Client: The target is a SpoIIAA-like protein from Pontibacter: MLLNSLEFIKVFETDYLTLRYSAKEKLIWNEWRGDIPSPQLREAMLYASNFILEQNIELILADFTCMCAPTMQDQVWIAKHTAELLQHSRLRRVANLLAQDIFRQRAIENIYEKASQTPMPCETRDFVSEEDALIWLLSD

The starting nanobody, numbered sequentially along the chain, is: QVQLVESGGALVQPGGSLRLSCAASGFTSSFGLLRWYRQAPGKEREWVAGMIISSGQISYEDSVKGRFTISRDDARNTVYLQMNSLKPEDTAVYYCNVVGPKEYWGQGTQVTVSS

A model of the two together, with the target as the first chain:
């Protein structure tokens, strides 16, 4: 299923983030871009998390393929603060689209971080294929 | 049409206080992000503070934390930036910015901190 076949409304747009929402699917599609300064990155992650809560979002397609990796300090901060907000959400599935090299690195890190992660109401998976991510997100 | 009008910029002495206003018209989204930026002469525009409109969650750039405070008046559709303990390095044109499906900027208000 192509993204073009889903009905999205653009709800947020800056030069570093486009956030689209499908009310029918309770799905957000986040396209991240560039080397985002720490304050803007943290702000945008909190913004998206609040939208997820308030619109009862169940599914996330997060496209990081064009984004520079955040600092470790930003990754830790984001994980903590978004988990605090989203633990009460209706989220079921989060698909992260990653560049190939980042995908490989995260597979190793996810083994170790899974042991230390805060509980979340959703299943998260990494993908390099948008089509595979959508098939999984929209599966029964 | 969304319009943002900043006001309240002035010349003040170091240690002084100033309150900026950002009056918004034509913007009705409950899911927006309001930000204050500033730009000193010859420098890039920099983020100062932001507020998530729906939740009221606020964040500040480190150098202004504890000195600047965002507040809002929903009845007037206006957001404020209270600036205390002003320093010469706070001298800049201050811009209100609102982001939703599109991004909007005000025209700015000049703040000068000088003895």
């Amino acid at each position: 299923m192509l993204l073009n076949s889903l009905e999205f409304i653009k709800v947020f747009e800056t030069d570093y983030l486009t956030l689209r929402y499908s009310a029918k699917e309770k799905l957000i599609w986040n396209e991240w871009r560039g080397d985002i300064p720490s304050p803007q990155l943290r702000e945008a992650m909190l913004y998206a998390s609040n939208f997820i809560l308030e619109q009862n979002i169940e599914l996330i397609l997060a496209d990081f393929t064009c984004m520079c990796a955040p600092t470790m300090q930003d990754q830790v901060w984001i994980a903590k603060h978004t988990a605090e907000l989203l633990q009460h959400s209706r989220l079921r599935r989060v698909a992260n689209l990653l560049a190939q090299d980042i995908f490989r690195q995260r597979a190793i890190e996810n083994i170790y971080e899974k042991a230390s992660q805060t509980p979340m109401p959703c299943e998260t998976r990494d993908f390099v294929s948008e089509e595979d991510a959508l098939i999984w997100l929209l599966s029964d | 049409q969304v319009q943002l009008v900043e006001s309240g910029g002035a010349l003040v002495q170091p240690g002084g206080s100033l309150r900026l206003s950002c009056a918004a018209s034509g913007f009705t989204s409950s899911f927006g992000l309001l930000r204050w930026y500033r730009q000193a002469p010859g420098k890039e525009r920099e983020w100062v503070a932001g507020m998530i409109i729906s939740s009221g969650q606020i964040s500040y750039e480190d150098s202004v934390k504890g000195r600047f405070t965002i507040s809002r008046d929903d009845a007037r559709n206006t957001v404020y930036l209270q600036m205390n303990s002003l320093k010469p390095e706070d001298t800049a044109v201050y811009y209100c910015n609102v982001v939703g499906p599109k991004e909007y900027w005000g025209q700015g208000t000049q703040v000068t901190v000088s003895s």

Consultant: All structures and outcomes here are computed predictions, untested by experiment.

Client: What does S55N do in CDR2?

Consultant: Predicted binding is improved. Ser55 only grazes the target's Asn50 and Glu54, whereas the longer Asn55 hydrogen-bonds to Asn50, probably outweighing a lost contact between binder Ile52 and target Leu46. This mutant becomes the parent.

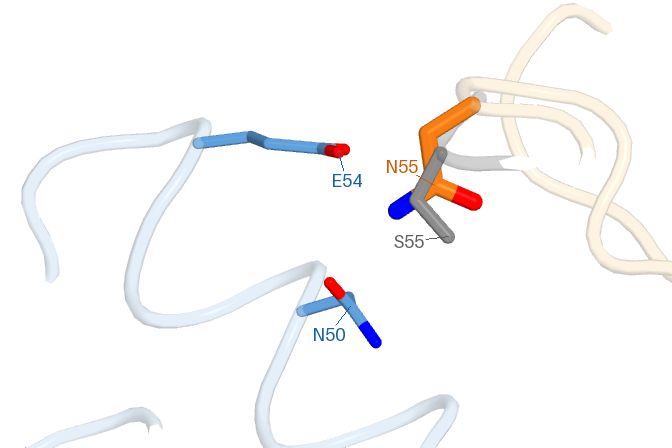
S55N beside target Asn50 and Glu54, with the old side chain gray, the new one orange and target residues blue. Throughout, dashed lines are the polar contacts of just the one model drawn; the discussion ignores those that don't recur across predictions.

Client: And L33I/I52F, in CDR1 and CDR2?

Consultant: The modelled interface improves, and both mutations carry forward. Ile33 keeps leucine's contacts with target Phe12, Glu43 and Tyr47. Ile52 rests only on target Tyr47, while Phe52 also covers Leu46 and Asn50. The binder's Gly32 backbone gains a hydrogen bond to Tyr47, and its Glu103 no longer sits near the like-charged target Asp15. Broader aromatic packing may help, though neither mutation is isolated.

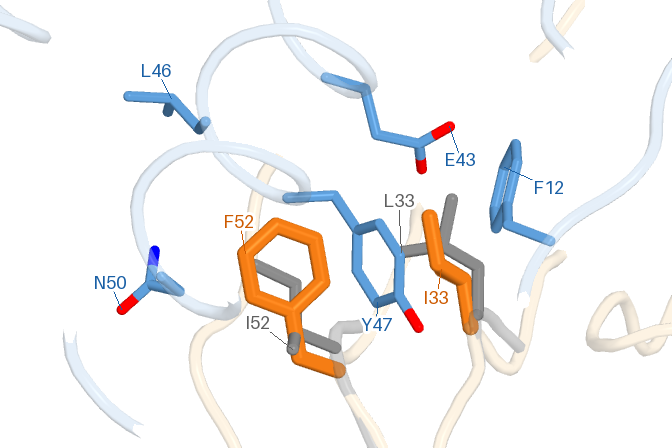
L33I/I52F with target Phe12, Glu43, Leu46, Tyr47 and Asn50.

Client: What about R35I in CDR1?

Consultant: It is predicted to bind much more weakly, with no reliable placement on the target. Arg35 hydrogen-bonds to target Tyr16 and forms a salt bridge with Glu43. Isoleucine can do neither, which likely explains the loss.

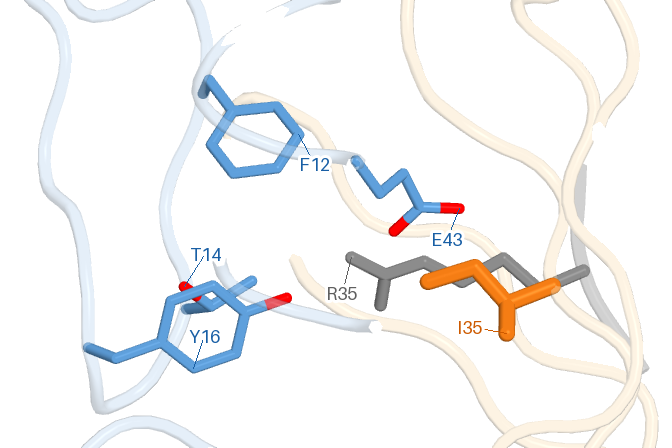
R35I laid onto the parent's pose, with target Phe12, Thr14, Tyr16 and Glu43.

Client: How does I33S/N55L fare?

Consultant: It comes out far behind in the prediction, and its binding position is uncertain. Serine is probably too small to replace Ile33 against target Phe12, Glu43 and Tyr47. Leucine cannot make the hydrogen bonds that this parent's Asn55 forms with both target Asn50 and Glu54. Either loss could be responsible.

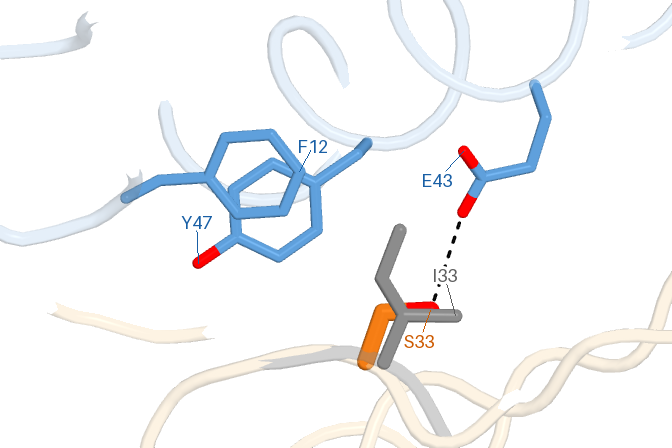
I33S with target Phe12, Glu43 and Tyr47.

Client: What happens with S59K in CDR2?

Consultant: Predicted affinity decreases sharply. Ser59 has no stable target contact, and Lys59 merely brushes target Leu46. A charge beside that hydrophobic residue may be unfavorable, but the contacts do not explain so large a drop.

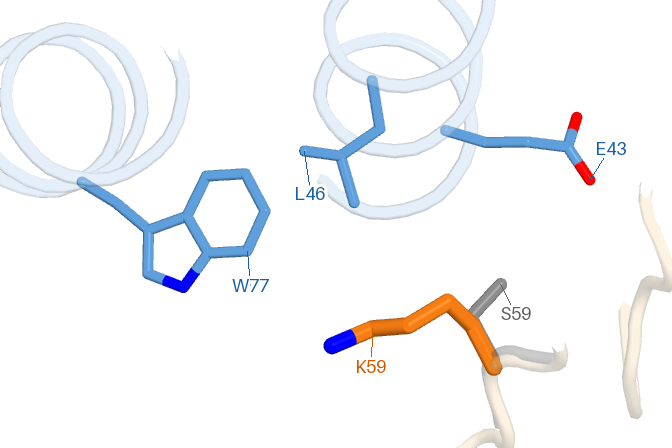
S59K with target Glu43, Leu46 and Trp77.

Client: And F52W?

Consultant: The modelled interface deteriorates greatly, leaving no trustworthy pose. Phe52 fits against target Leu46, Tyr47 and Asn50, and tryptophan's larger ring system may be too bulky there.

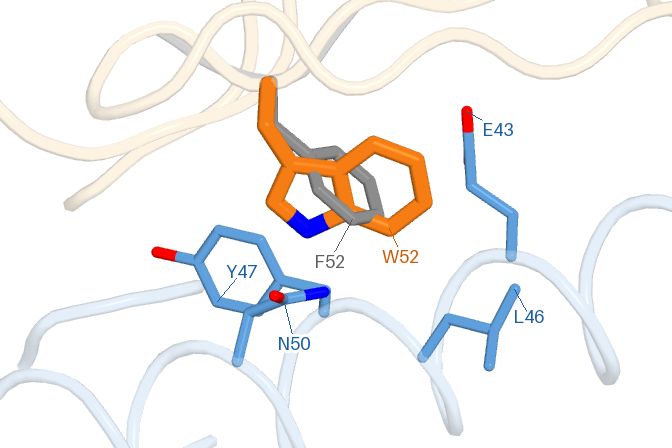
F52W with target Glu43, Leu46, Tyr47 and Asn50.

Client: What about F52E?

Consultant: Predicted binding is greatly reduced, again without a dependable pose. Glutamate replaces the ring packed on target Leu46 and Tyr47 with a negative charge, presumably a poor match for a largely nonpolar patch near the target's Glu43.

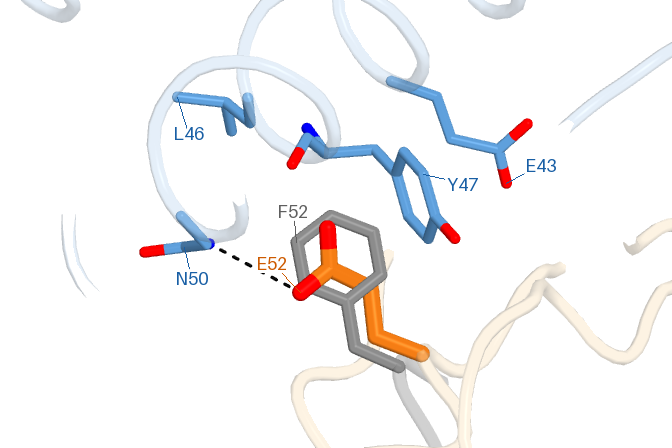
F52E with target Glu43, Leu46, Tyr47 and Asn50.

Client: How about R35F/G50S, in CDR1 and CDR2?

Consultant: This mutant is predicted to bind more weakly. Phe35 only skims target Tyr16 and Glu43, losing arginine's hydrogen bond and salt bridge. Ser50 hydrogen-bonds to Glu43, which glycine hardly reached. Elsewhere, binder Ser59 bonds to Glu43 and binder Glu103 to target Thr14, but the binder loses Ile33's packing and framework Trp47's hydrogen bond at Glu43. The new bonds apparently fail to cover these losses.

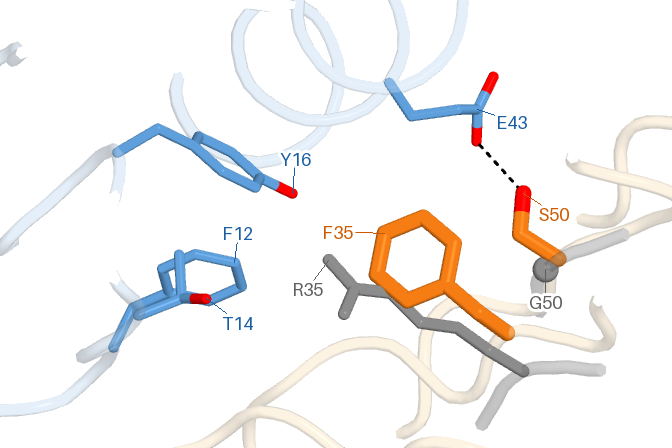
R35F/G50S with target Phe12, Thr14, Tyr16 and Glu43.

Client: And S59F/P101A, in CDR2 and CDR3?

Consultant: Predicted affinity decreases. Unlike serine, Phe59 packs against target Leu46. Ala101 keeps proline's contact with target Val11 and adds a backbone hydrogen bond to it, while binder Asn55 loses its bond to target Glu54. That loss, or giving up proline's rigidity, may matter, but the contacts leave the cause unclear.

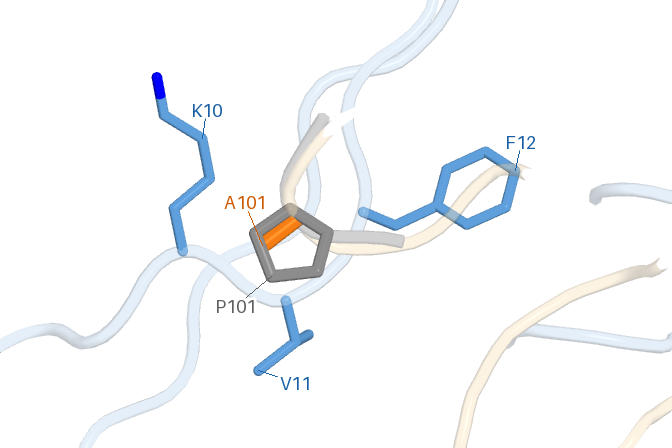
P101A with target Lys10, Val11 and Phe12.

Client: What does G32L/S54Q do in CDR1 and CDR2?

Consultant: The prediction puts it far behind, with no clear docking position. In the parent, Gly32's backbone hydrogen-bonds to target Tyr47, and Ser54 bonds to target Glu54. Larger side chains could disturb either close approach.

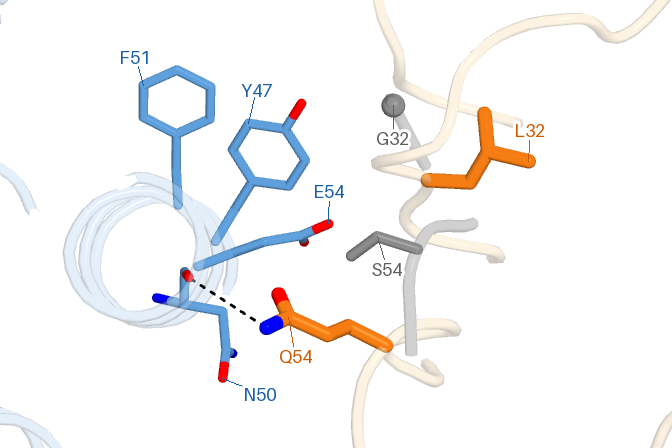
G32L/S54Q with target Tyr47, Asn50, Phe51 and Glu54.

Client: And F31V/F52P, in the same loops?

Consultant: Predicted binding is strongly reduced, and no convincing pose emerges. The mutant gives up Phe31, which lies against target Phe51 and Gln55, and Phe52, which covers Leu46, Tyr47 and Asn50. Both replacements probably cover too little surface, and proline may also distort CDR2.

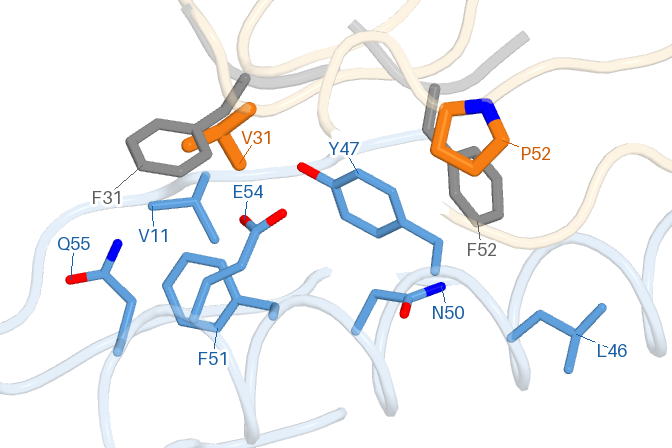
F31V/F52P with target Val11, Leu46, Tyr47, Asn50, Phe51, Glu54 and Gln55.

Client: What about S30K/L34M/Q57I/S59H?

Consultant: It comes out ahead in the prediction and becomes the parent. CDR1 positions 30 and 34 make no lasting target contact before or after. In CDR2, Ile57 gives up glutamine's hydrogen bond to target Asn50 and just grazes it, while His59 adds packing on target Leu46. Binder Glu103 is again near target Asp15. The histidine contact may help, but Phe59 also reached Leu46 in a mutant that fell behind, so no single mutation earns the credit.

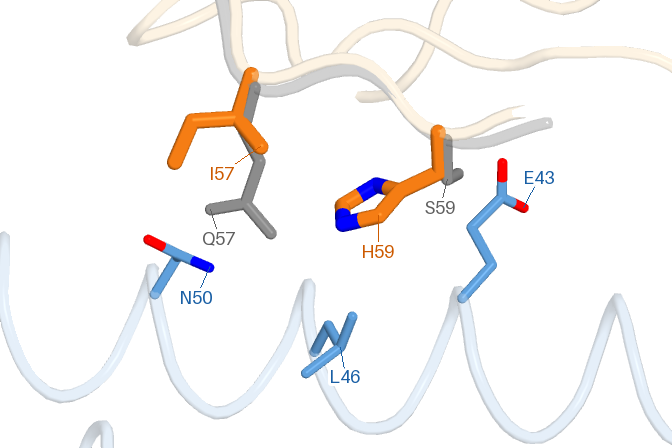
Q57I/S59H with target Glu43, Leu46 and Asn50.

Client: How does S54R/G100S fare, in CDR2 and CDR3?

Consultant: The modelled interface deteriorates markedly. Arg54 replaces serine's hydrogen bond to target Glu54 with a salt bridge, but Ser100 loses glycine's backbone bond to target Glu13, and binder Asn55 loses its bond to target Asn50. Binder Phe31, Asn55 and Pro101 gain packing on target Val11, Glu54 and Lys10, respectively. This suggests a shifted fit that the salt bridge cannot offset.

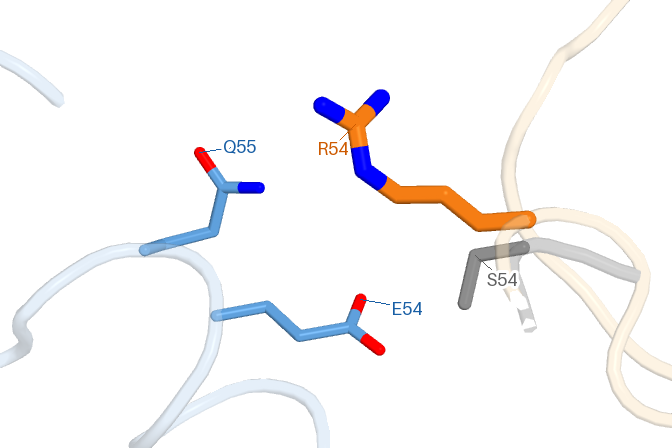
S54R with target Glu54 and Gln55.

Client: And K30S/F52I/N55S/I57Q?

Consultant: Predicted affinity decreases steeply with these returns to starting residues. Position 30 stays out of contact, and Gln57 regains its hydrogen bond to target Asn50. However, Ile52 packs on target Leu46 and Tyr47 without reaching Asn50, Ser55 loses asparagine's two hydrogen bonds, and Gly32 loses its bond to Tyr47. Those losses seem to dominate, even though binder Glu103 is no longer near target Asp15.

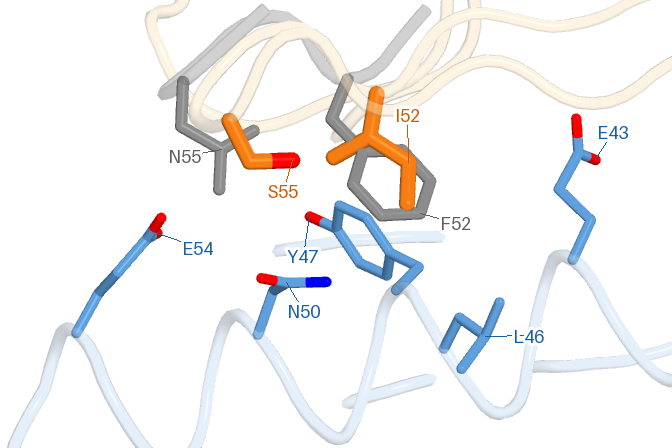
F52I/N55S with target Glu43, Leu46, Tyr47, Asn50 and Glu54.

Client: What about N55V/G100S?

Consultant: It is predicted to bind far more weakly. Val55 packs on target Glu54 but cannot make asparagine's hydrogen bonds to it and Asn50. Ser100 again loses the backbone bond to target Glu13, which binder Pro101 takes up. Binder Trp47 stops packing on target Glu43, and the Glu103 approach to Asp15 disappears. Both mutants carrying G100S fare poorly, but each has another mutation, so glycine's importance remains an inference.

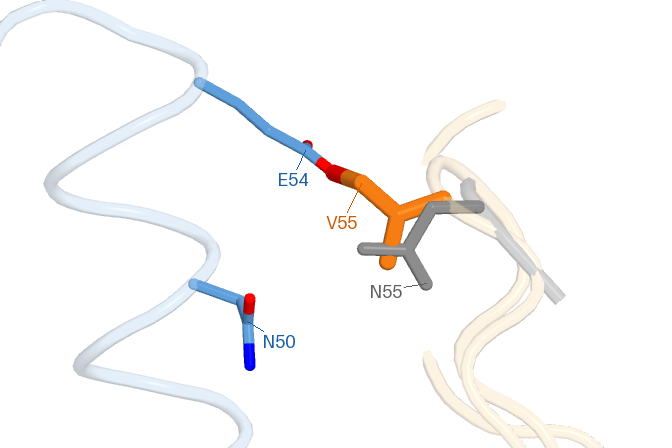
N55V with target Asn50 and Glu54.

Client: Which design is best overall?

Consultant: The one carrying S30K/L33I/L34M/I52F/S55N/Q57I/S59H. It comes out far ahead of the start in the prediction, with a confidently modelled interface: QVQLVESGGALVQPGGSLRLSCAASGFTSKFGIMRWYRQAPGKEREWVAGMFISNGIIHYEDSVKGRFTISRDDARNTVYLQMNSLKPEDTAVYYCNVVGPKEYWGQGTQVTVSS

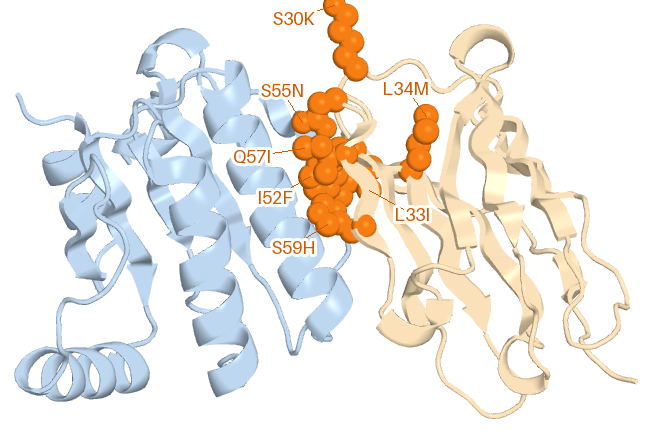
The final complex, with the target pale blue, the binder pale orange and side chains that differ from the start as orange spheres.

Client: So what does this target want from a binder?

Consultant: The predictions favor hydrophobic packing on its helical face: binder Phe52 on Leu46 and Tyr47, Ile33 on Tyr47 and the nearby strand's Phe12, and Phe31 on Phe51, possibly helped by His59 on Leu46. They also favor well-placed polar partners: Arg35 for target Glu43 and Tyr16, Trp47 for Glu43, Asn55 for Asn50 and Glu54, and Ser54 for Glu54. Binder Gly32 and Gly100 supply backbone bonds to target Tyr47 and Glu13, while Val99 and Pro101 pack along that strand.

The clearest changes to avoid are isoleucine at binder position 35, tryptophan or glutamate at 52, and lysine at 59. Combined mutations suggest also avoiding nonpolar residues at 55, larger ones at 32, 54 and 100, and smaller ones at 31 and 33.